Mutating a minibinder against a Rhizobium BON domain-containing protein

Target sequence: MVFKPGTFFGEQPEIEVEFKNHAKLEEDIANALAVAGGIDAADVNVTVDGAGVVLSGSVATQEEIARATAVAEAISGTHPVRNDIAIG

Starting binder sequence: SSEEKKEIIEALKEILEEAKEFLDNGGKDFEKFQEKIQKKIKKHKKIIKKYGGSDAKRMAGILIKMRSKNPEIVKSAYLELKSFLEELLA

Folding the sequences together gives this model.
Amino acid sequence: MVFKPGTFFGEQPEIEVEFKNHAKLEEDIANALAVAGGIDAADVNVTVDGAGVVLSGSVATQEEIARATAVAEAISGTHPVRNDIAIG
Amino acid sequence: SSEEKKEIIEALKEILEEAKEFLDNGGKDFEKFQEKIQKKIKKHKKIIKKYGGSDAKRMAGILIKMRSKNPEIVKSAYLELKSFLEELLA
Repeated sequence: MVFKPGTFFGEQPEIEVEFKNHAKLEEDIANALAVAGGIDAADVNVTVDGAGVVLSGSVATQEEIARATAVAEAISGTHPVRNDIAIG
Repeated sequence: SSEEKKEIIEALKEILEEAKEFLDNGGKDFEKFQEKIQKKIKKHKKIIKKYGGSDAKRMAGILIKMRSKNPEIVKSAYLELKSFLEELLA
């Protein structure tokens, strides 16, 4: 038996809210990477799901990898961040 | 330069058309879309990077979101890129 918060809060099922939260988190991280100094992030990919945040794609330097990871960690909250970025 | 502006407009149009095709196909074949869009971004990397200033951050955000596996985020990026191109052409 699934317990759902009632419609009293004008709410959606928890699963739909979680999908929206993952999409918003992904967008927030992408936007933060775009404005972060010291990263050419145009080739970085961001994926968010229930398991966490995955960064992939390519950057020019290891310093950029570390910075991209730090940016994502600052936003991800309790979601783990996995760094699969290549030096390209 | 006016040559560089022409080049970036063409590059962005290529990227916009790839995203449009992906979205028109209902977001199917994501792996093929990823290969195509990454190839086009890589092809035009120099002009995208050089065409900077205040628009560089906006451009970077659009391109990151274009590569999302979530079609709703790709759609958002498509609309942002379309708006950006309209501003360049105005």

All structures and outcomes here are computed by a predictive model, and none is measured in an experiment.

1. Problem: The starting binder has no reliable modelled position on the target. What follows from mutating its isoleucine 41 to leucine, lysine 57 to arginine, arginine 67 to asparagine and lysine 69 to leucine? Solution: The mutant is less likely to bind, by the model. The mutations span helices 2 and 3 and the following loop, but neither version docks convincingly, so contacts cannot explain the decline. The starting design stays.

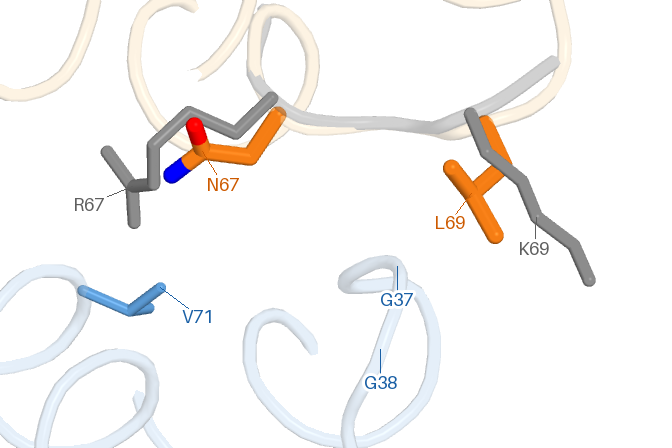
Arginine 67 to asparagine and lysine 69 to leucine near target Gly37, Gly38 and Val71, with the old binder overlaid on the new pose, old side chains gray, new ones orange and target residues blue. Here and below, any dashes link polar atoms that lie close in one sampled model; the discussion ignores those that don't recur across predictions.

2. Problem: How does the starting binder respond to lysine 49 to phenylalanine in helix 2, isoleucine 64 to valine in helix 3 and serine 76 to alanine in helix 4? Solution: It is predicted to bind worse. Its placement remains uncertain, leaving no dependable contacts to interpret, and the mutations are dropped.

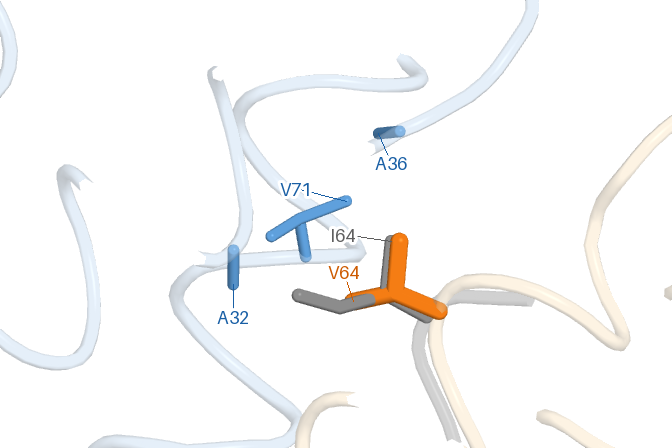
Isoleucine 64 to valine near target Ala32, Ala36 and Val71, with the old binder overlaid on the new pose.

3. Problem: What happens when the starting binder takes lysine 45 to alanine, arginine 67 to tyrosine and isoleucine 73 to leucine? Solution: The combination is predicted to be damaging. These changes in helices 2, 3 and 4 give no trustworthy binding arrangement, so the cause is unclear. The starting design is kept.

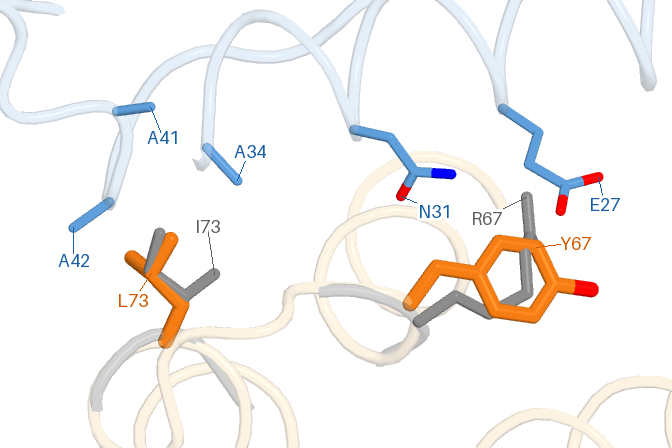
Arginine 67 to tyrosine and isoleucine 73 to leucine near target Glu27, Asn31, Ala34, Ala41 and Ala42, with the old binder overlaid on the new pose.

4. Problem: What is the effect of glycine 27 to tyrosine, in a binder loop, with isoleucine 73 to valine in helix 4? Solution: The modelled interface improves greatly, and a well-defined complex appears. Binder Val73 rests against Ala23, Glu26 and Glu27 on a target helix, while binder Tyr27 makes no consistent contact. Valine's shorter side chain may let the helices fit closely, although neither mutation is tested alone. This becomes the best design so far.

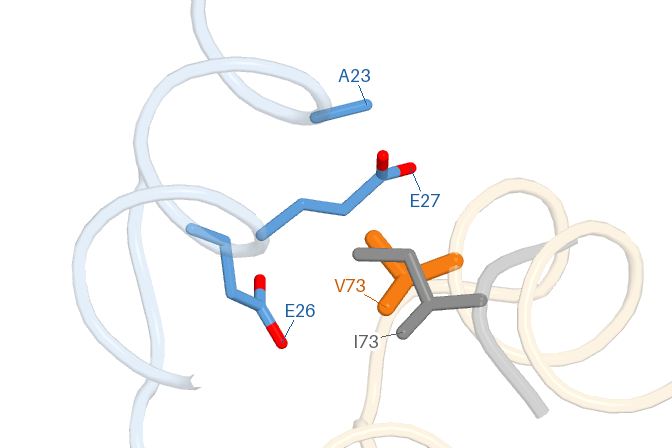
Isoleucine 73 to valine beside target Ala23, Glu26 and Glu27.

5. Problem: How does the best design so far fare with lysine 49 to methionine and, in the loop after helix 3, serine 68 to asparagine? Solution: It is much less likely to bind, by the model. Binder Lys49 forms a salt bridge with target Asp40, and binder Ser68 hydrogen-bonds to target Glu26, but the mutant has no dependable placement. Methionine cannot pair charges, and asparagine may not match the geometry of serine's hydroxyl. Neither is kept.

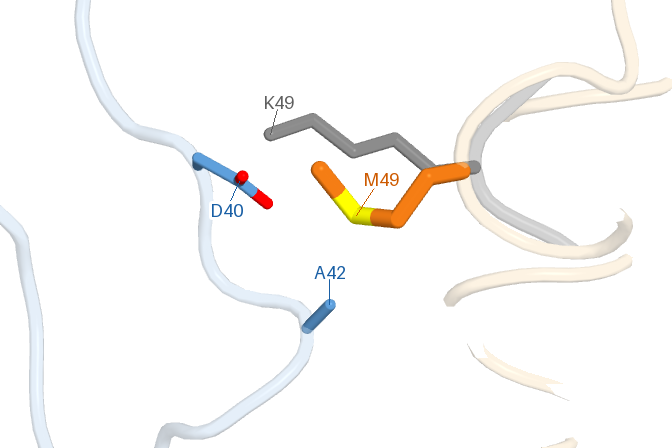
Lysine 49 to methionine near target Asp40 and Ala42, with the mutant overlaid on the earlier pose.

6. Problem: What do lysine 39 to arginine, lysine 49 to arginine, lysine 65 to methionine and arginine 67 to lysine do together? Solution: The modelled interface deteriorates. Binder Met65, in helix 3, still touches target Glu27 but loses lysine's packing on Ala30 and hydrogen bond to Asn31, a plausible cause. Binder position 39 stays clear of the target, and Arg49 preserves the salt bridge. Binder Lys67 keeps arginine's hydrogen bonds to target Asn45 and the backbone of Ala42 and Val44, adding the Ala41 backbone. Despite other new contacts with target Ala42 and Val35, the mutant is set aside.

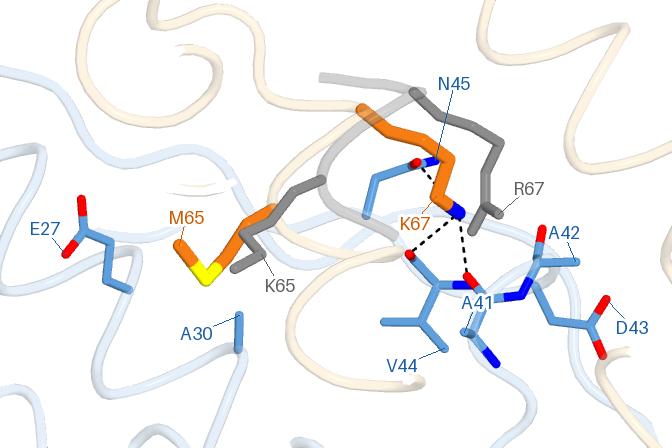
Arginine 67 to lysine and lysine 65 to methionine with target Glu27, Ala30 and Ala41 through Asn45.

7. Problem: What if lysine 49 to arginine and arginine 67 to lysine come with glutamate 72 to leucine in helix 4? Solution: This set is predicted to be advantageous. Binder Glu72 only grazes target Glu27, a like charge, whereas Leu72 lies against target Phe19 and Lys20, whose ring and carbon chain suit a hydrophobic partner. Binder Arg49 adds packing to its salt bridge with target Asp40, and Lys67 again reaches the target's Ala41 backbone. Binder Ile41 and Lys45 now touch target Ala42, and Lys57 touches target Ala34. The contrast with mutant 6 suggests that gaining Leu72, keeping Lys65, or both, matters. All three mutations carry forward.

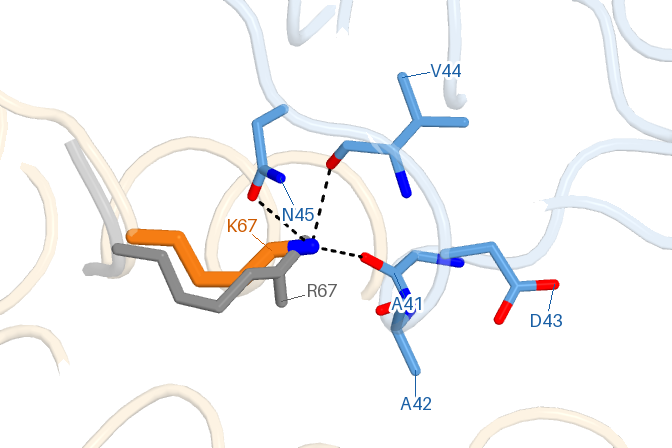
Arginine 67 to lysine beside target Ala41 through Asn45.

8. Problem: What comes of arginine 49 to glutamate, alanine 60 to valine, isoleucine 64 to methionine and asparagine 70 to histidine? Solution: The mutant is predicted to bind far worse. Binder Glu49 gives up the salt bridge to target Asp40 and sits near target Asp43, where repulsion is likely. The larger side chains reach further: Val60 adds target Ala42, Met64 adds target Leu33, Ala34 and Val44, and His70, in a loop, adds target His22 and Ala23. Yet binder Ile41, Lys45 and Lys57 lose their packing, so the extra bulk may unsettle the fit. The mutations are discarded.

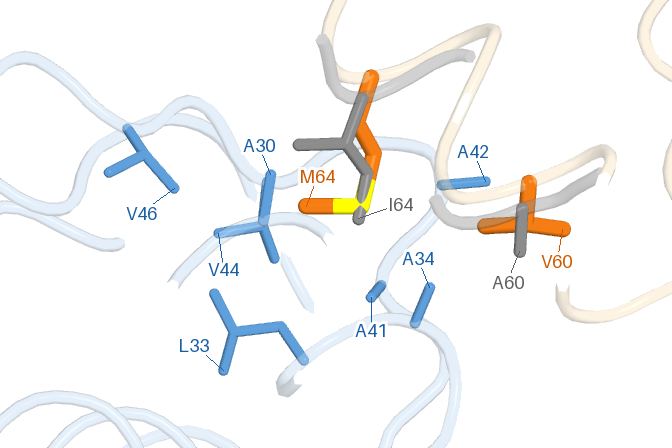
Isoleucine 64 to methionine and alanine 60 to valine among target Ala30, Leu33, Ala34, Ala41, Ala42, Val44 and Val46.

9. Problem: How do isoleucine 41 to glutamine, isoleucine 64 to methionine and valine 73 to alanine affect the binder? Solution: They are predicted to be severely damaging, and the complex becomes uncertain. Each alters a snug contact: binder Ile41 with target Ala42, Ile64 with target Ala30 and Ala41, and Val73 with the target helix around Ala23. Polar glutamine and small alanine probably fill these places poorly. Met64 docks in mutant 8, so it alone seems an unlikely explanation for the lost placement. None is retained.

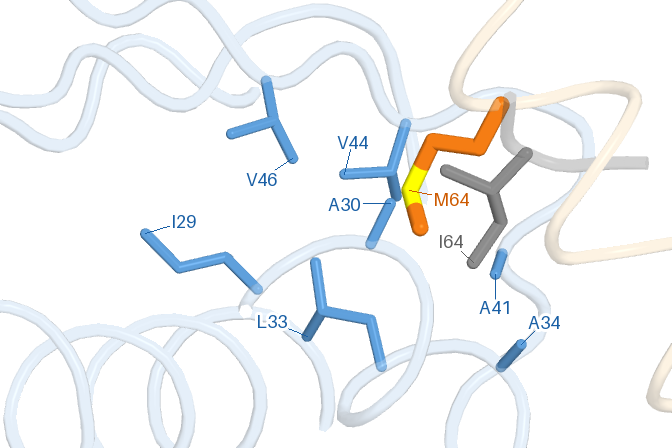
Isoleucine 64 to methionine near target Ile29, Ala30, Leu33, Ala34, Ala41, Val44 and Val46.

10. Problem: What is the result of arginine 49 to tyrosine, alanine 60 to glycine and leucine 72 to arginine? Solution: By the model, binding is less likely. Binder Tyr49 touches target Asp40 without a salt bridge. Gly60, lacking alanine's methyl group against target Ala34, only brushes that residue and Ala41. Binder Arg72 keeps target Phe19 but loses Lys20, perhaps through like-charge repulsion. Binder Lys57 and Asn70 also lose hydrogen bonds to the target backbone. The best design so far stands.

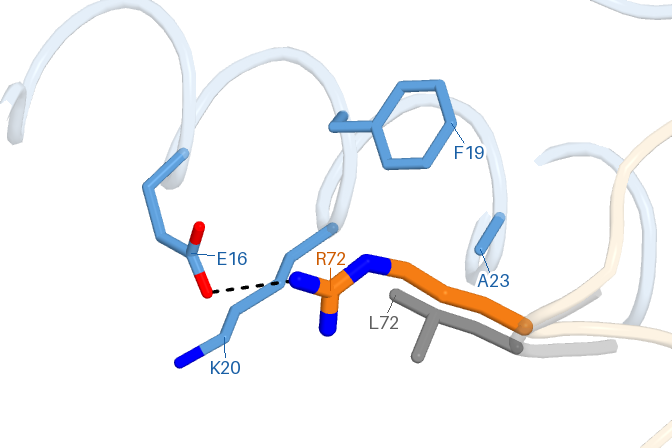
Leucine 72 to arginine near target Glu16, Phe19, Lys20 and Ala23.

11. Problem: What changes with glycine 61 to alanine in helix 3 and phenylalanine 84 to leucine in helix 4? Solution: The pair is predicted to be tolerated, with essentially no change. Binder Gly61 skims target Ala30, Asn31 and Ala34, and Ala61 settles against Asn31, so a methyl group apparently fits. Neither residue at binder position 84 holds a target contact. The pair is not adopted.

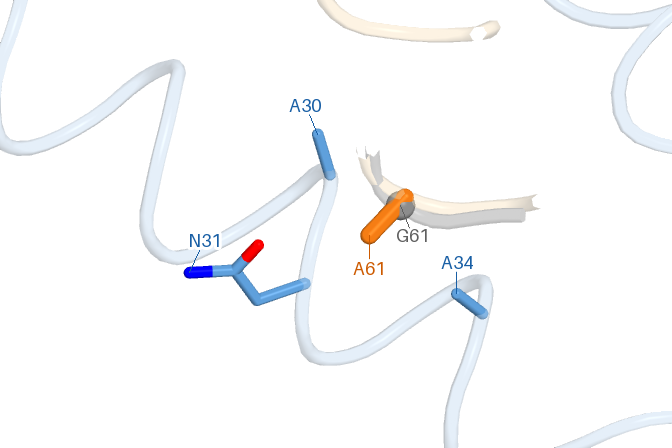
Glycine 61 to alanine beside target Ala30, Asn31 and Ala34.

12. Problem: How does the binder fare with arginine 49 to glutamate and valine 73 to serine? Solution: The modelled interface deteriorates sharply, leaving no reliable docking. Binder Glu49 replaces the salt bridge with a negative charge facing the acidic patch of target Asp40 and Asp43. Binder Ser73 offers little nonpolar surface where valine meets target Ala23, Glu26 and Glu27. Both probably contribute, and both are dropped.

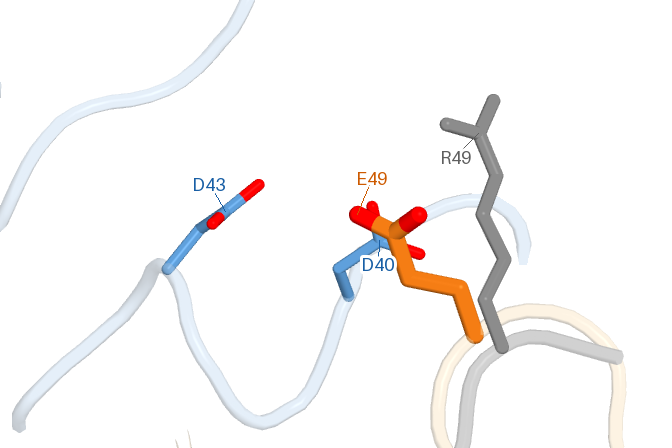
Arginine 49 to glutamate near target Asp40 and Asp43, with the mutant overlaid on the earlier pose.

13. Problem: What follows from lysine 32 to alanine, glutamine 34 to asparagine and lysine 40 to leucine in helix 2, with lysine 75 to glutamate in helix 4? Solution: The mutant is predicted to bind better. None of the original residues holds a target contact, and of the replacements only Glu75 does, leaning on Phe3 near the target's N-terminus. Binder Gln38 also gains a hydrogen bond to target Asn45. These additions may explain the gain, though the helix 2 mutations could act indirectly. All four enter the best design so far.

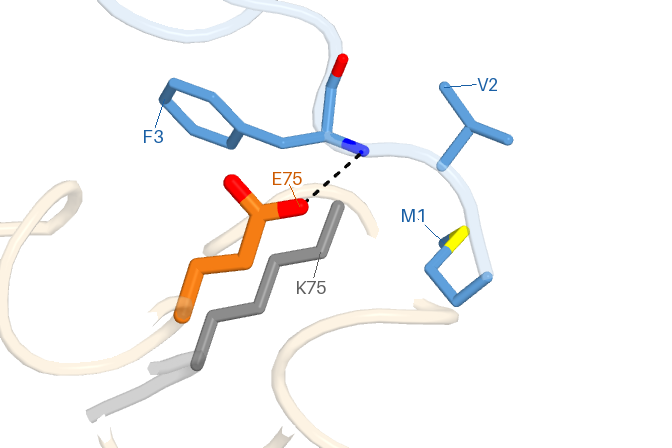
Lysine 75 to glutamate beside target Met1, Val2 and Phe3.

14. Problem: What do phenylalanine 30 to tyrosine in helix 2 and lysine 67 to phenylalanine in helix 3 do? Solution: The model finds binding far less likely and cannot place the binder with confidence. Binder Lys67 hydrogen-bonds to the backbone of target Ala41, Ala42 and Val44, which a phenyl ring cannot do. Binder Phe30 lies against target Phe8, where an added hydroxyl may also fit badly. Neither mutation is kept.

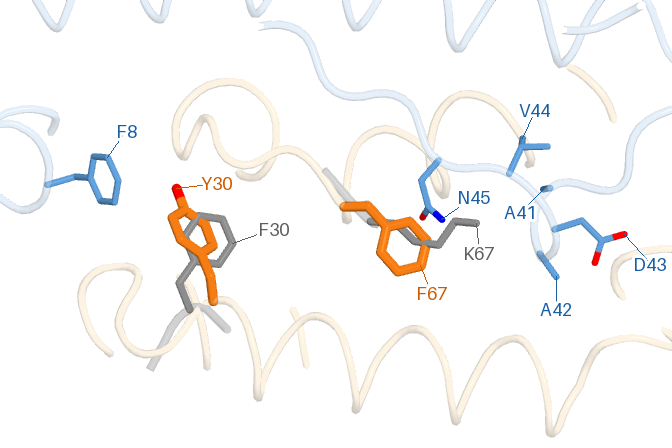
Lysine 67 to phenylalanine and phenylalanine 30 to tyrosine near target Phe8 and Ala41 through Asn45, with the mutant overlaid on the earlier pose.

15. Problem: What happens with arginine 49 to methionine, lysine 67 to glycine, proline 71 to glutamate and glutamate 75 to serine? Solution: The set is predicted to be highly damaging, with no settled complex. The binder loses the charge that pairs with target Asp40 and the side chain that bonds to the target backbone. Charged glutamate replaces Pro71 against target Phe8 and Phe19, and serine may be too short to reach target Phe3. The individual costs cannot be separated, and the mutant is discarded.

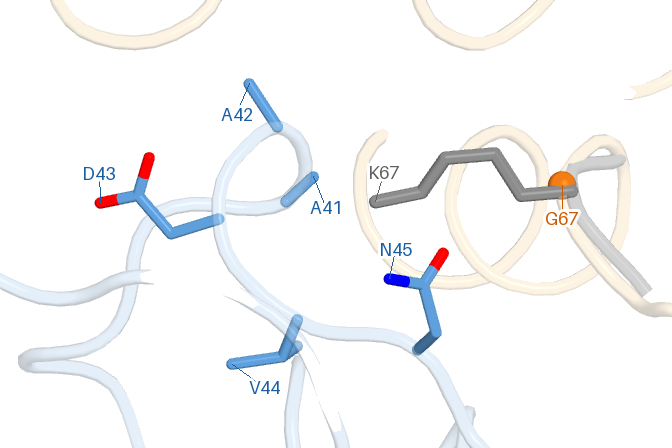
Lysine 67 to glycine near target Ala41 through Asn45, with the mutant overlaid on the earlier pose.

16. Problem: What is the effect of aspartate 24 to asparagine in helix 1 with valine 73 to alanine? Solution: The modelled interface deteriorates, though the binder stays docked. Binder position 24 shifts from target Met1 to Phe3. Binder Ala73 only grazes target Ala23, Glu26 and Glu27, against which valine sits firmly, so underfilling is the likelier cause. Both mutations are dropped.

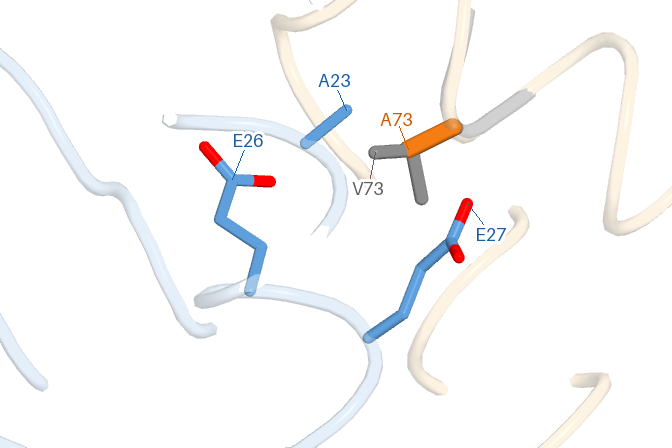
Valine 73 to alanine beside target Ala23, Glu26 and Glu27.

The best design overall is mutant 13, which includes the mutations of mutants 4 and 7 and is predicted to bind far better than the starting binder.

Final binder sequence: SSEEKKEIIEALKEILEEAKEFLDNGYKDFEAFNEKIQKLIKKHKKIIRKYGGSDAKRMAGILIKMKSKNPLVVESAYLELKSFLEELLA

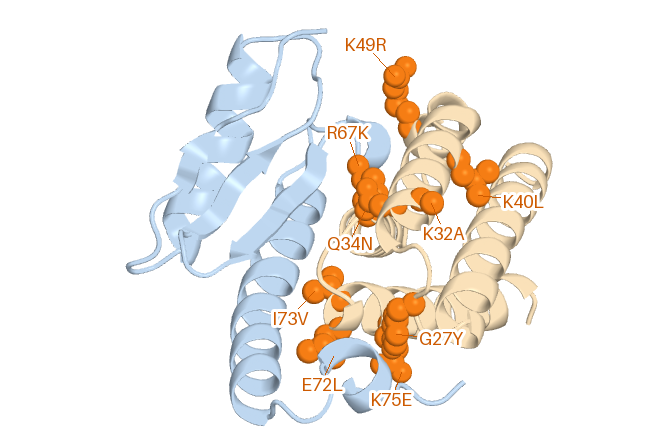
The final complex, with the target pale blue, the binder pale orange and the side chains that differ from the start as orange spheres.

Every mutant combines changes, so preferences at single positions are inferences. Along the target helix from Ala23 to Val35, the predictions favor compact nonpolar side chains on the binder: valine at 73, isoleucine at 64, alanine at 60, and glycine or alanine at 61. Beside these, binder Lys65, Ser68 and Lys57 supply hydrogen bonds to target Asn31, Glu26 and the Val35 backbone.

Around target Asp40 to Asn45, the predictions favor positive charge: arginine or lysine at binder position 49 for the salt bridge, and lysine or arginine at 67 for backbone hydrogen bonds. Binder Lys45 pairs with target Asp43, Ile41 covers target Ala42, and Gln38 bonds to target Asn45. For the target's exposed Phe3, Phe8, Phe9 and Phe19, the favored design offers mostly hydrophobic cover from Tyr27, Phe30, Pro71 and Leu72, supported by Asn70 and Glu75.

The predictions argue against acidic or neutral residues at binder position 49, side chains that cannot donate hydrogen bonds at 67, charge at 72, and anything smaller or larger than valine at 73.